User: The target is a cupin domain-containing protein from Sporomusa, possibly just one domain of it.

Target sequence: MSKCVKLDSLNWEQVRSGVCRKVVHGEGGTISLNKLAAGHEPKPHQHAHEQIAIILKGRTKFTVGNTVYELQENDIVVIPPNVVHFAEVIGDEDCYNLDVFVPRRGDYVETALGSEK

Starting minibinder: GLEELARRLSEAFAELQSGEPNRPEAENFAAVIRELRENVDTPEAARLARIYTSAARDIFEEHGLPVELLR

The two are predicted to dock like this:
Amino acid sequence: MSKCVKLDSLNWEQVRSGVCRKVVHGEGGTISLNKLAAGHEPKPHQHAHEQIAIILKGRTKFTVGNTVYELQENDIVVIPPNVVHFAEVIGDEDCYNLDVFVPRRGDYVETALGSEK
Amino acid sequence: GLEELARRLSEAFAELQSGEPNRPEAENFAAVIRELRENVDTPEAARLARIYTSAARDIFEEHGLPVELLR
């Protein structure tokens, strides 16, 4: 069954200080829209899911293993499974990136609609 | 250099995150951090050391590992 989600209709859920997200699950994967405040504390981590990240707004220094990428709007980074990575915001503007995880990230809870509906 | 130490740092951190980290893994991670601080005097090395030390401290605290190794 098809599904339509308008990200603007979802609540932001705080993950940690300066980091919020919105989560949408499909059958084979998960979308996470992340808002990263300028100056947020980066948190290195890894997971079994492949992660494909696109920068929607702002500028980000993405560290994947020992490789550093400076990304801006419309840039994509592909993060292989089980590789430690983290992101930092470049400059004073918040960064928005959209992650696609494959396979589905069942540990994420799908985000509820905002107060309007 | 920095590239090799960054690789070793990310690998050592991955070991801390997988399963239940133990004291040898904590000591290995701390040794890599110390080697990075001692051998590479660049803003990038300082950045990596700060970020990884902060993240590792959370893991050490969670698992009762000696946080003083990260000084």
């Amino acid at each position: 069954m098809s599904k339509c989600v308008k990200l603007d209709s979802l609540n932001w859920e705080q993950v940690r200080s300066g980091v919020c997200r919105k989560v949408v699950h499909g059958e084979g994967g998960t979308i996470s829209l992340n808002k990263l405040a300028a100056g947020h504390e980066p948190k290195p981590h890894q997971h079994a899911h492949e992660q494909i990240a696109i920068i929607l707004k702002g500028r980000t220094k993405f560290t994947v293993g020992n490789t550093v990428y400076e990304l801006q709007e419309n840039d994509i980074v592909v993060i292989p499974p089980n590789v430690v990575h983290f992101a930092e915001v470049i400059g004073d503007e918040d960064c928005y990136n959209l992650d696609v995880f494959v396979p589905r990230r069942g540990d994420y809870v799908e985000t509820a609609l905002g107060s309007e509906k | 250099g920095l590239e090799e130490l960054a690789r070793r740092l990310s690998e050592a951190f991955a070991e801390l995150q997988s399963g239940e980290p133990n004291r040898p893994e904590a000591e290995n991670f701390a040794a890599v951090i110390r080697e990075l601080r001692e051998n590479v005097d660049t803003p990038e090395a300082a950045r990596l050391a700060r970020i990884y030390t902060s993240a590792a401290r959370d893991i050490f605290e969670e698992h009762g590992l000696p946080v003083e190794l990260l000084r």

Where does the binder sit?

Expert: Its helices 1 and 3 meet the target's loop residues E41 to Q46, G65, N66 and V84, and strand residues including K61, T63, F86 and E88. All structures and outcomes here are computed predictions, untested by experiment.

User: The first trial edits binder helix 1 with A6L and Q17R. What happens?

Expert: A6 rests on the target's N66, while Q17 lies against H45 and Q46 and hydrogen-bonds to the Q46 backbone. The pair scores above the start and becomes the working design. L6 keeps its contact and R17 adds a hydrogen bond to Q46. Either that bond or leucine's larger surface could help.

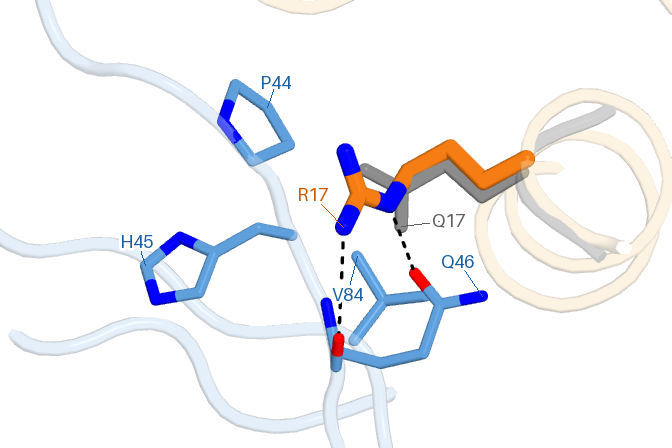
Q17R beside target H45 and Q46, with the old side chain gray, the new one orange and target residues blue. Only one of the repeated predictions is pictured each time, with dashes for its possible hydrogen bonds; the text goes by what most predictions agree on, which may be fewer bonds.

User: What about R7T with S10H?

Expert: R7 touches the target's N66, and S10 its G65. Predicted binding is greatly reduced. H10 hydrogen-bonds to both, but T7 only grazes N66 and binder A14 loses its bond to Q46. The bulkier histidine may shift the helix.

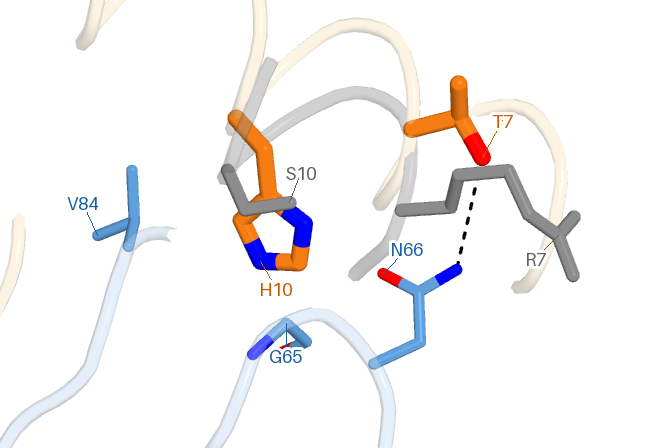
S10H and R7T with target G65, N66 and V84.

User: And E3A, E44D and I51L?

Expert: E3 touches the target's N66, binder E44 brushes V68, and I51 sits against P42, P44, F86 and E88. The variant scores far below the working design, with no reliable placement. Isoleucine's shape may matter on that largely nonpolar patch, though no edit is isolated.

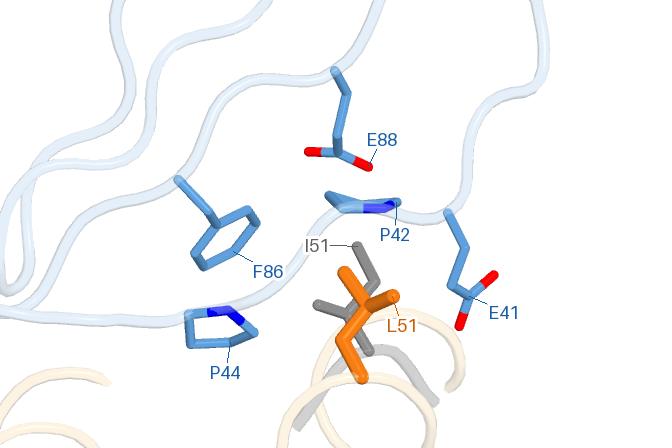
I51L with target P42, P44, F86 and E88.

User: How do F13L and R17Q fare?

Expert: F13 covers the target's P44 and V84, and R17 holds H45 and Q46. The pair is predicted to diminish binding sharply. L13 reaches only P44, and Q17 trades the Q46 hydrogen bonds for one to the P44 backbone. Both shorter side chains probably fit less well.

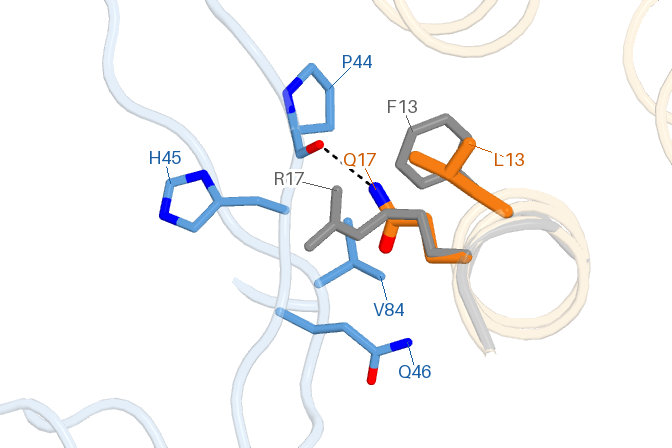
R17Q and F13L with target P44, H45, Q46 and V84.

User: Suppose F13Y, R17M and Y52D go in together.

Expert: Those same two positions change, along with Y52, which lies on the target's P44, V84 and F86. Predicted binding is heavily reduced, and the binder's position becomes uncertain. Replacing a ring with a charge on that hydrophobic patch is a plausible cause.

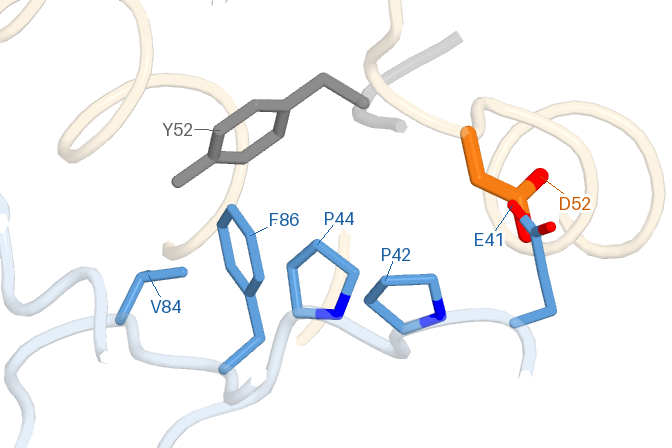
Y52D, laid onto the earlier design's pose, with target P44, V84 and F86.

User: What of L6A, R17M and N22G?

Expert: L6 meets the target's N66, R17 bonds to Q46, and loop residue N22 has no lasting contact. This scores below the working design. A6 still touches N66 and M17 still lies against H45 and Q46, but the Q46 hydrogen bonds vanish, which may explain the drop.

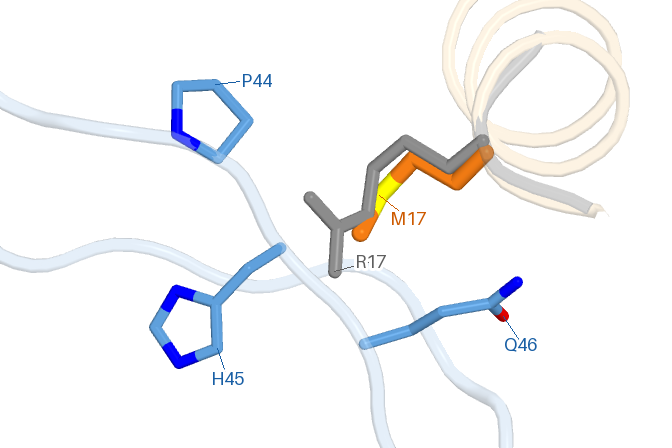
R17M with target P44, H45 and Q46.

User: How about A14V, L48R and A49V?

Expert: A14 makes a backbone hydrogen bond with the target's Q46, L48 skims T63 and F86, and A49 makes no regular contact. Predicted binding is improved, and all three are carried forward. V14 rests against Q46, V49 stays out of contact, and R48 hydrogen-bonds to the G65 and N66 backbone. Arginine's reach and donor groups plausibly suit that loop, though the credit is unresolved.

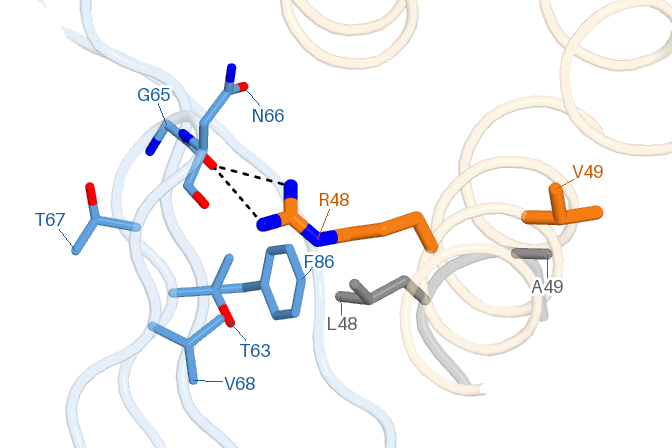
L48R and A49V with target T63, G65, N66 and F86.

User: What do R7E and R47K do?

Expert: R7 now only grazes the target's N66. R47 forms a salt bridge with E88, hydrogen-bonds to T63 and touches F86, near the like-charged K61. The result scores well below the working design. E7 changes little in contact, while K47 keeps only the salt bridge and binder R48 loses its loop bonds. Positive charge alone may be insufficient at 47.

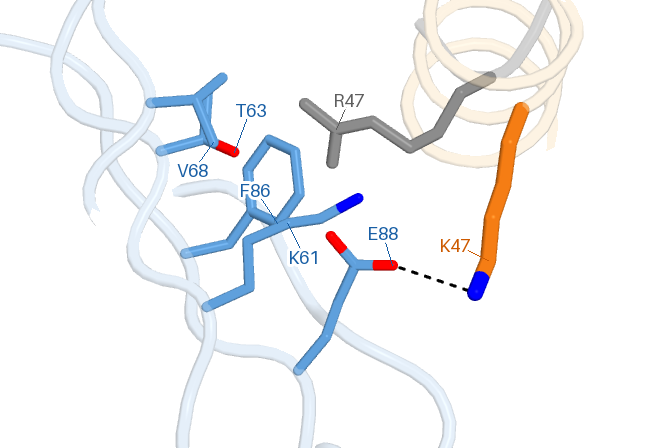
R47K with target K61, T63, F86 and E88.

User: And N39L with T42S?

Expert: Both sit in a binder loop, without persistent target contact. The pair is predicted to boost binding and joins the working design. The new residues stay clear of the target too, so contacts don't explain the gain.

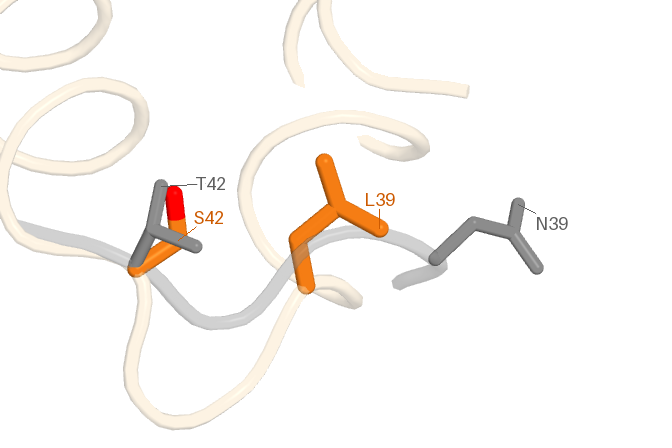
N39L and T42S, with no target residue close enough to draw.

User: What happens with L6A and R48W?

Expert: L6 leans on the target's N66, and R48 bonds to the G65 and N66 backbone. Predicted binding is strongly reduced. A6 scarcely reaches N66, and W48 lies against T63, N66 and F86 without those bonds. Packing apparently fails to replace them, although L6A may contribute.

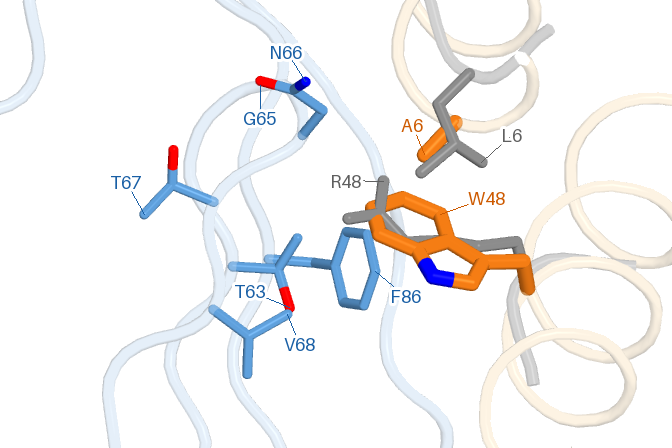
R48W and L6A with target T63, G65, N66 and F86.

User: Consider L6A, V14A and R17E.

Expert: L6 contacts the target's N66, V14 its Q46, and R17 both H45 and Q46. Together the edits score far below the working design. A6 nearly loses N66, A14 regains its backbone bond, and E17 keeps only the bond to the Q46 backbone. Lost packing and hydrogen bonding may outweigh new salt bridges on helix 3.

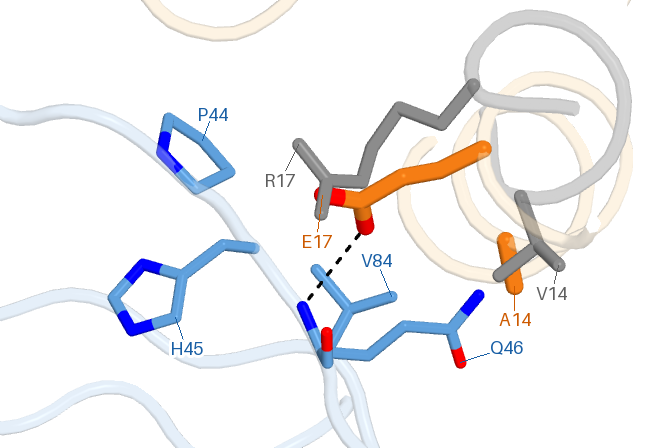
R17E and V14A with target P44, H45 and Q46.

User: What about R7Y and D58N?

Expert: R7 brushes the target's N66, and D58 forms a salt bridge with K43. These are predicted to diminish binding greatly. Y7 remains marginal, neutral N58 lets go of K43, and binder R47 and R48 each lose a hydrogen bond. The missing charge pair is a likely contributor.

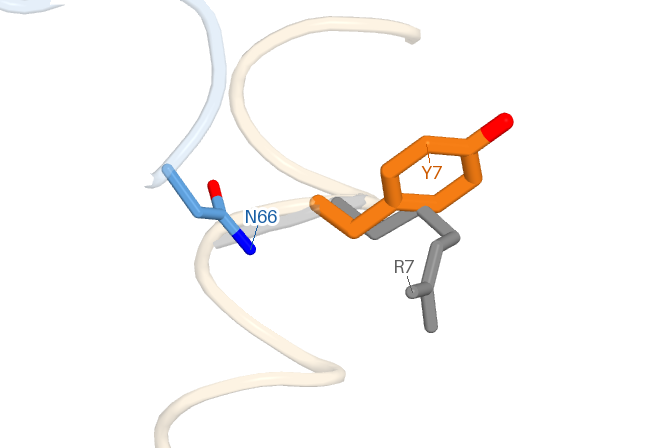
R7Y with target N66.

User: And E44Q with A55G?

Expert: Binder E44 just reaches the target's V68, while A55 rests on its P44. Predicted binding is much reduced, and no dependable pose emerges. Glycine removes the contacting methyl group and may loosen helix 3, but E44Q could also matter.

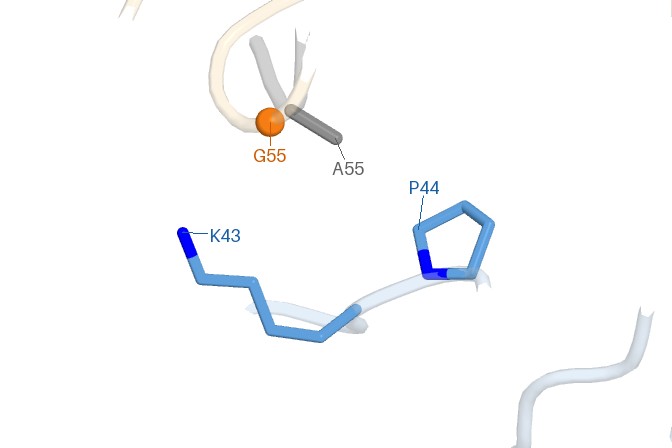
A55G, laid onto the earlier design's pose, with target K43 and P44.

User: How do E44R and D58V fare?

Expert: E44 skims the target's V68, and D58 pairs with K43. This variant scores far below the working design and cannot be placed with confidence. Removing two acids and adding an arginine may be unfavorable near the target's K43 and K61.

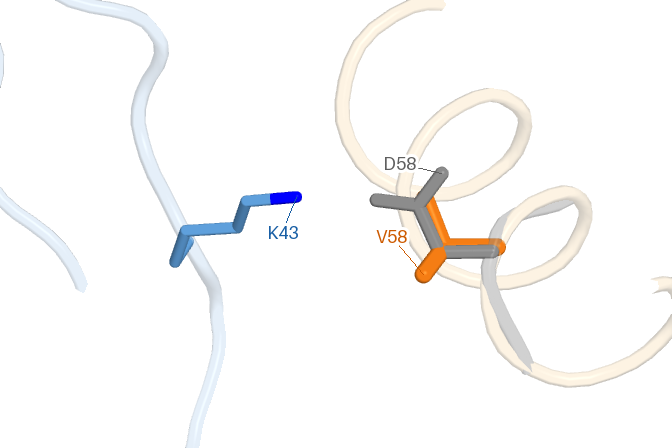
D58V, laid onto the earlier design's pose, with target K43.

User: Take R7Q, R47W and D58T.

Expert: R7 grazes the target's N66, R47 engages K61, T63 and E88, and D58 pairs with K43. The set is predicted to diminish binding steeply. Q7 stays peripheral and T58 loses contact. W47 spreads over K61, T63, V68, F86 and E88, hydrogen-bonding to E88, but that apparently cannot offset two lost salt bridges.

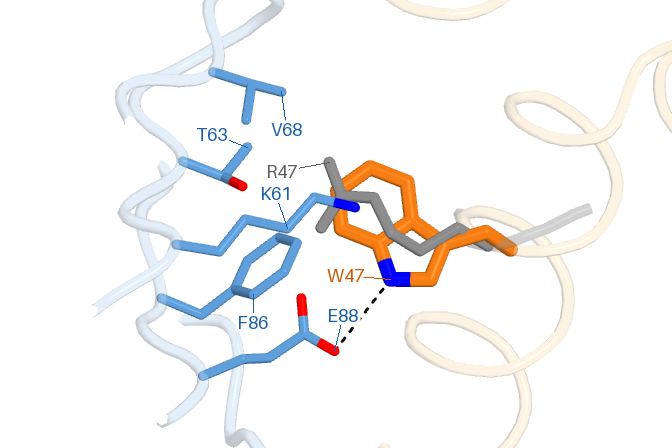
R47W with target K61, T63, V68, F86 and E88.

User: What of R7N and R47H?

Expert: R7 is at the fringe of the target's N66, and R47 links T63 and E88. Predicted binding is markedly reduced. N7 gains a hydrogen bond to N66, while H47 keeps only a hydrogen bond to E88. Histidine, shorter and mostly neutral, probably substitutes poorly.

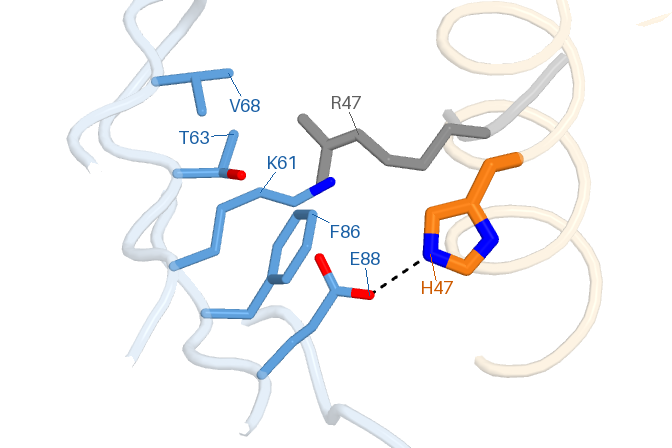
R47H with target K61, T63 and E88.

User: And E3N with R47S?

Expert: E3 has a backbone hydrogen bond with the target's N66, and R47 contacts K61, T63 and E88. The pair scores far below the working design. N3 preserves its bond, but S47 loses all lasting contact, pointing to the missing arginine as the likelier cause.

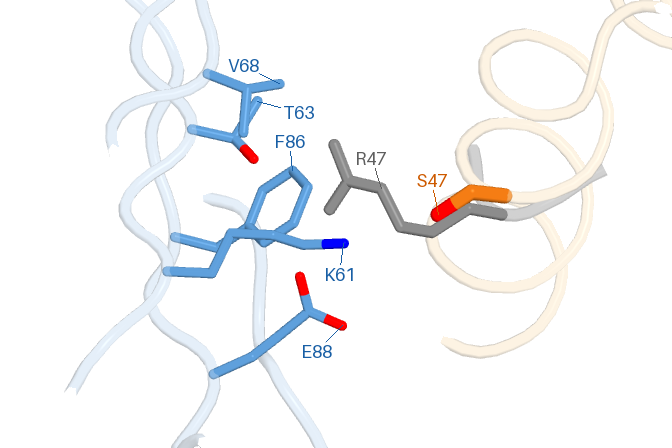
R47S with target K61, T63 and E88.

User: What happens with E3I, L6A and R17M?

Expert: E3 and L6 meet the target's N66, and R17 holds H45 and Q46. Predicted binding is severely reduced, leaving the pose unresolved. Weakening both ends of helix 1's contact could be responsible.

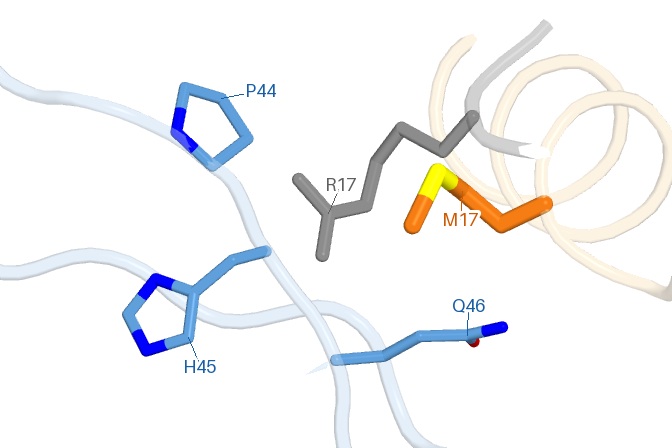
R17M with target P44, H45 and Q46.

User: Which design is best overall?

Expert: The one carrying A6L, A14V, Q17R, N39L, T42S, L48R and A49V. It scores far above the start, with a confidently predicted interface.

Final sequence: GLEELLRRLSEAFVELRSGEPNRPEAENFAAVIRELRELVDSPEAARRVRIYTSAARDIFEEHGLPVELLR

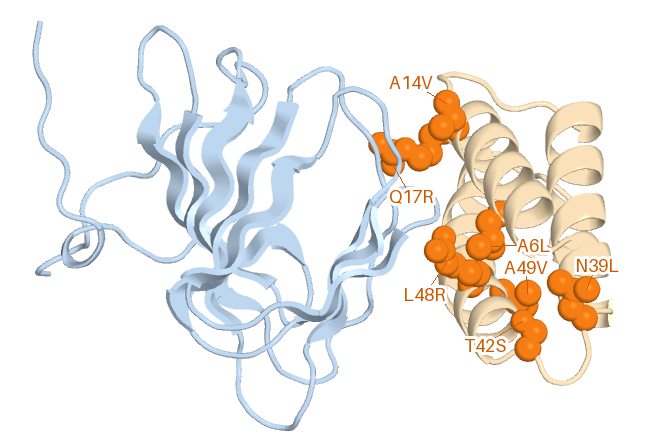
The final complex, target pale blue and binder pale orange, with side chains that differ from the start as orange spheres.

User: So what does this target want from a binder?

Expert: The predictions favor a hydrophobic center: binder F13, I51, Y52 and A55 around the target's P44, with I51 and Y52 also covering F86. Around it they favor arginines, at 17 for the target's Q46, at 47 for T63 and E88, and at 48 for the G65 and N66 backbone. Binder D58 supplies an acid for K43, S54 hydrogen-bonds to E41, and L6 and V14 add nonpolar packing against N66 and Q46.

They disfavor replacing those arginines, even with lysine or a large ring, removing the acid at 58, or putting charge or glycine in the center. Every trial combines edits, so these single-position preferences remain inferences.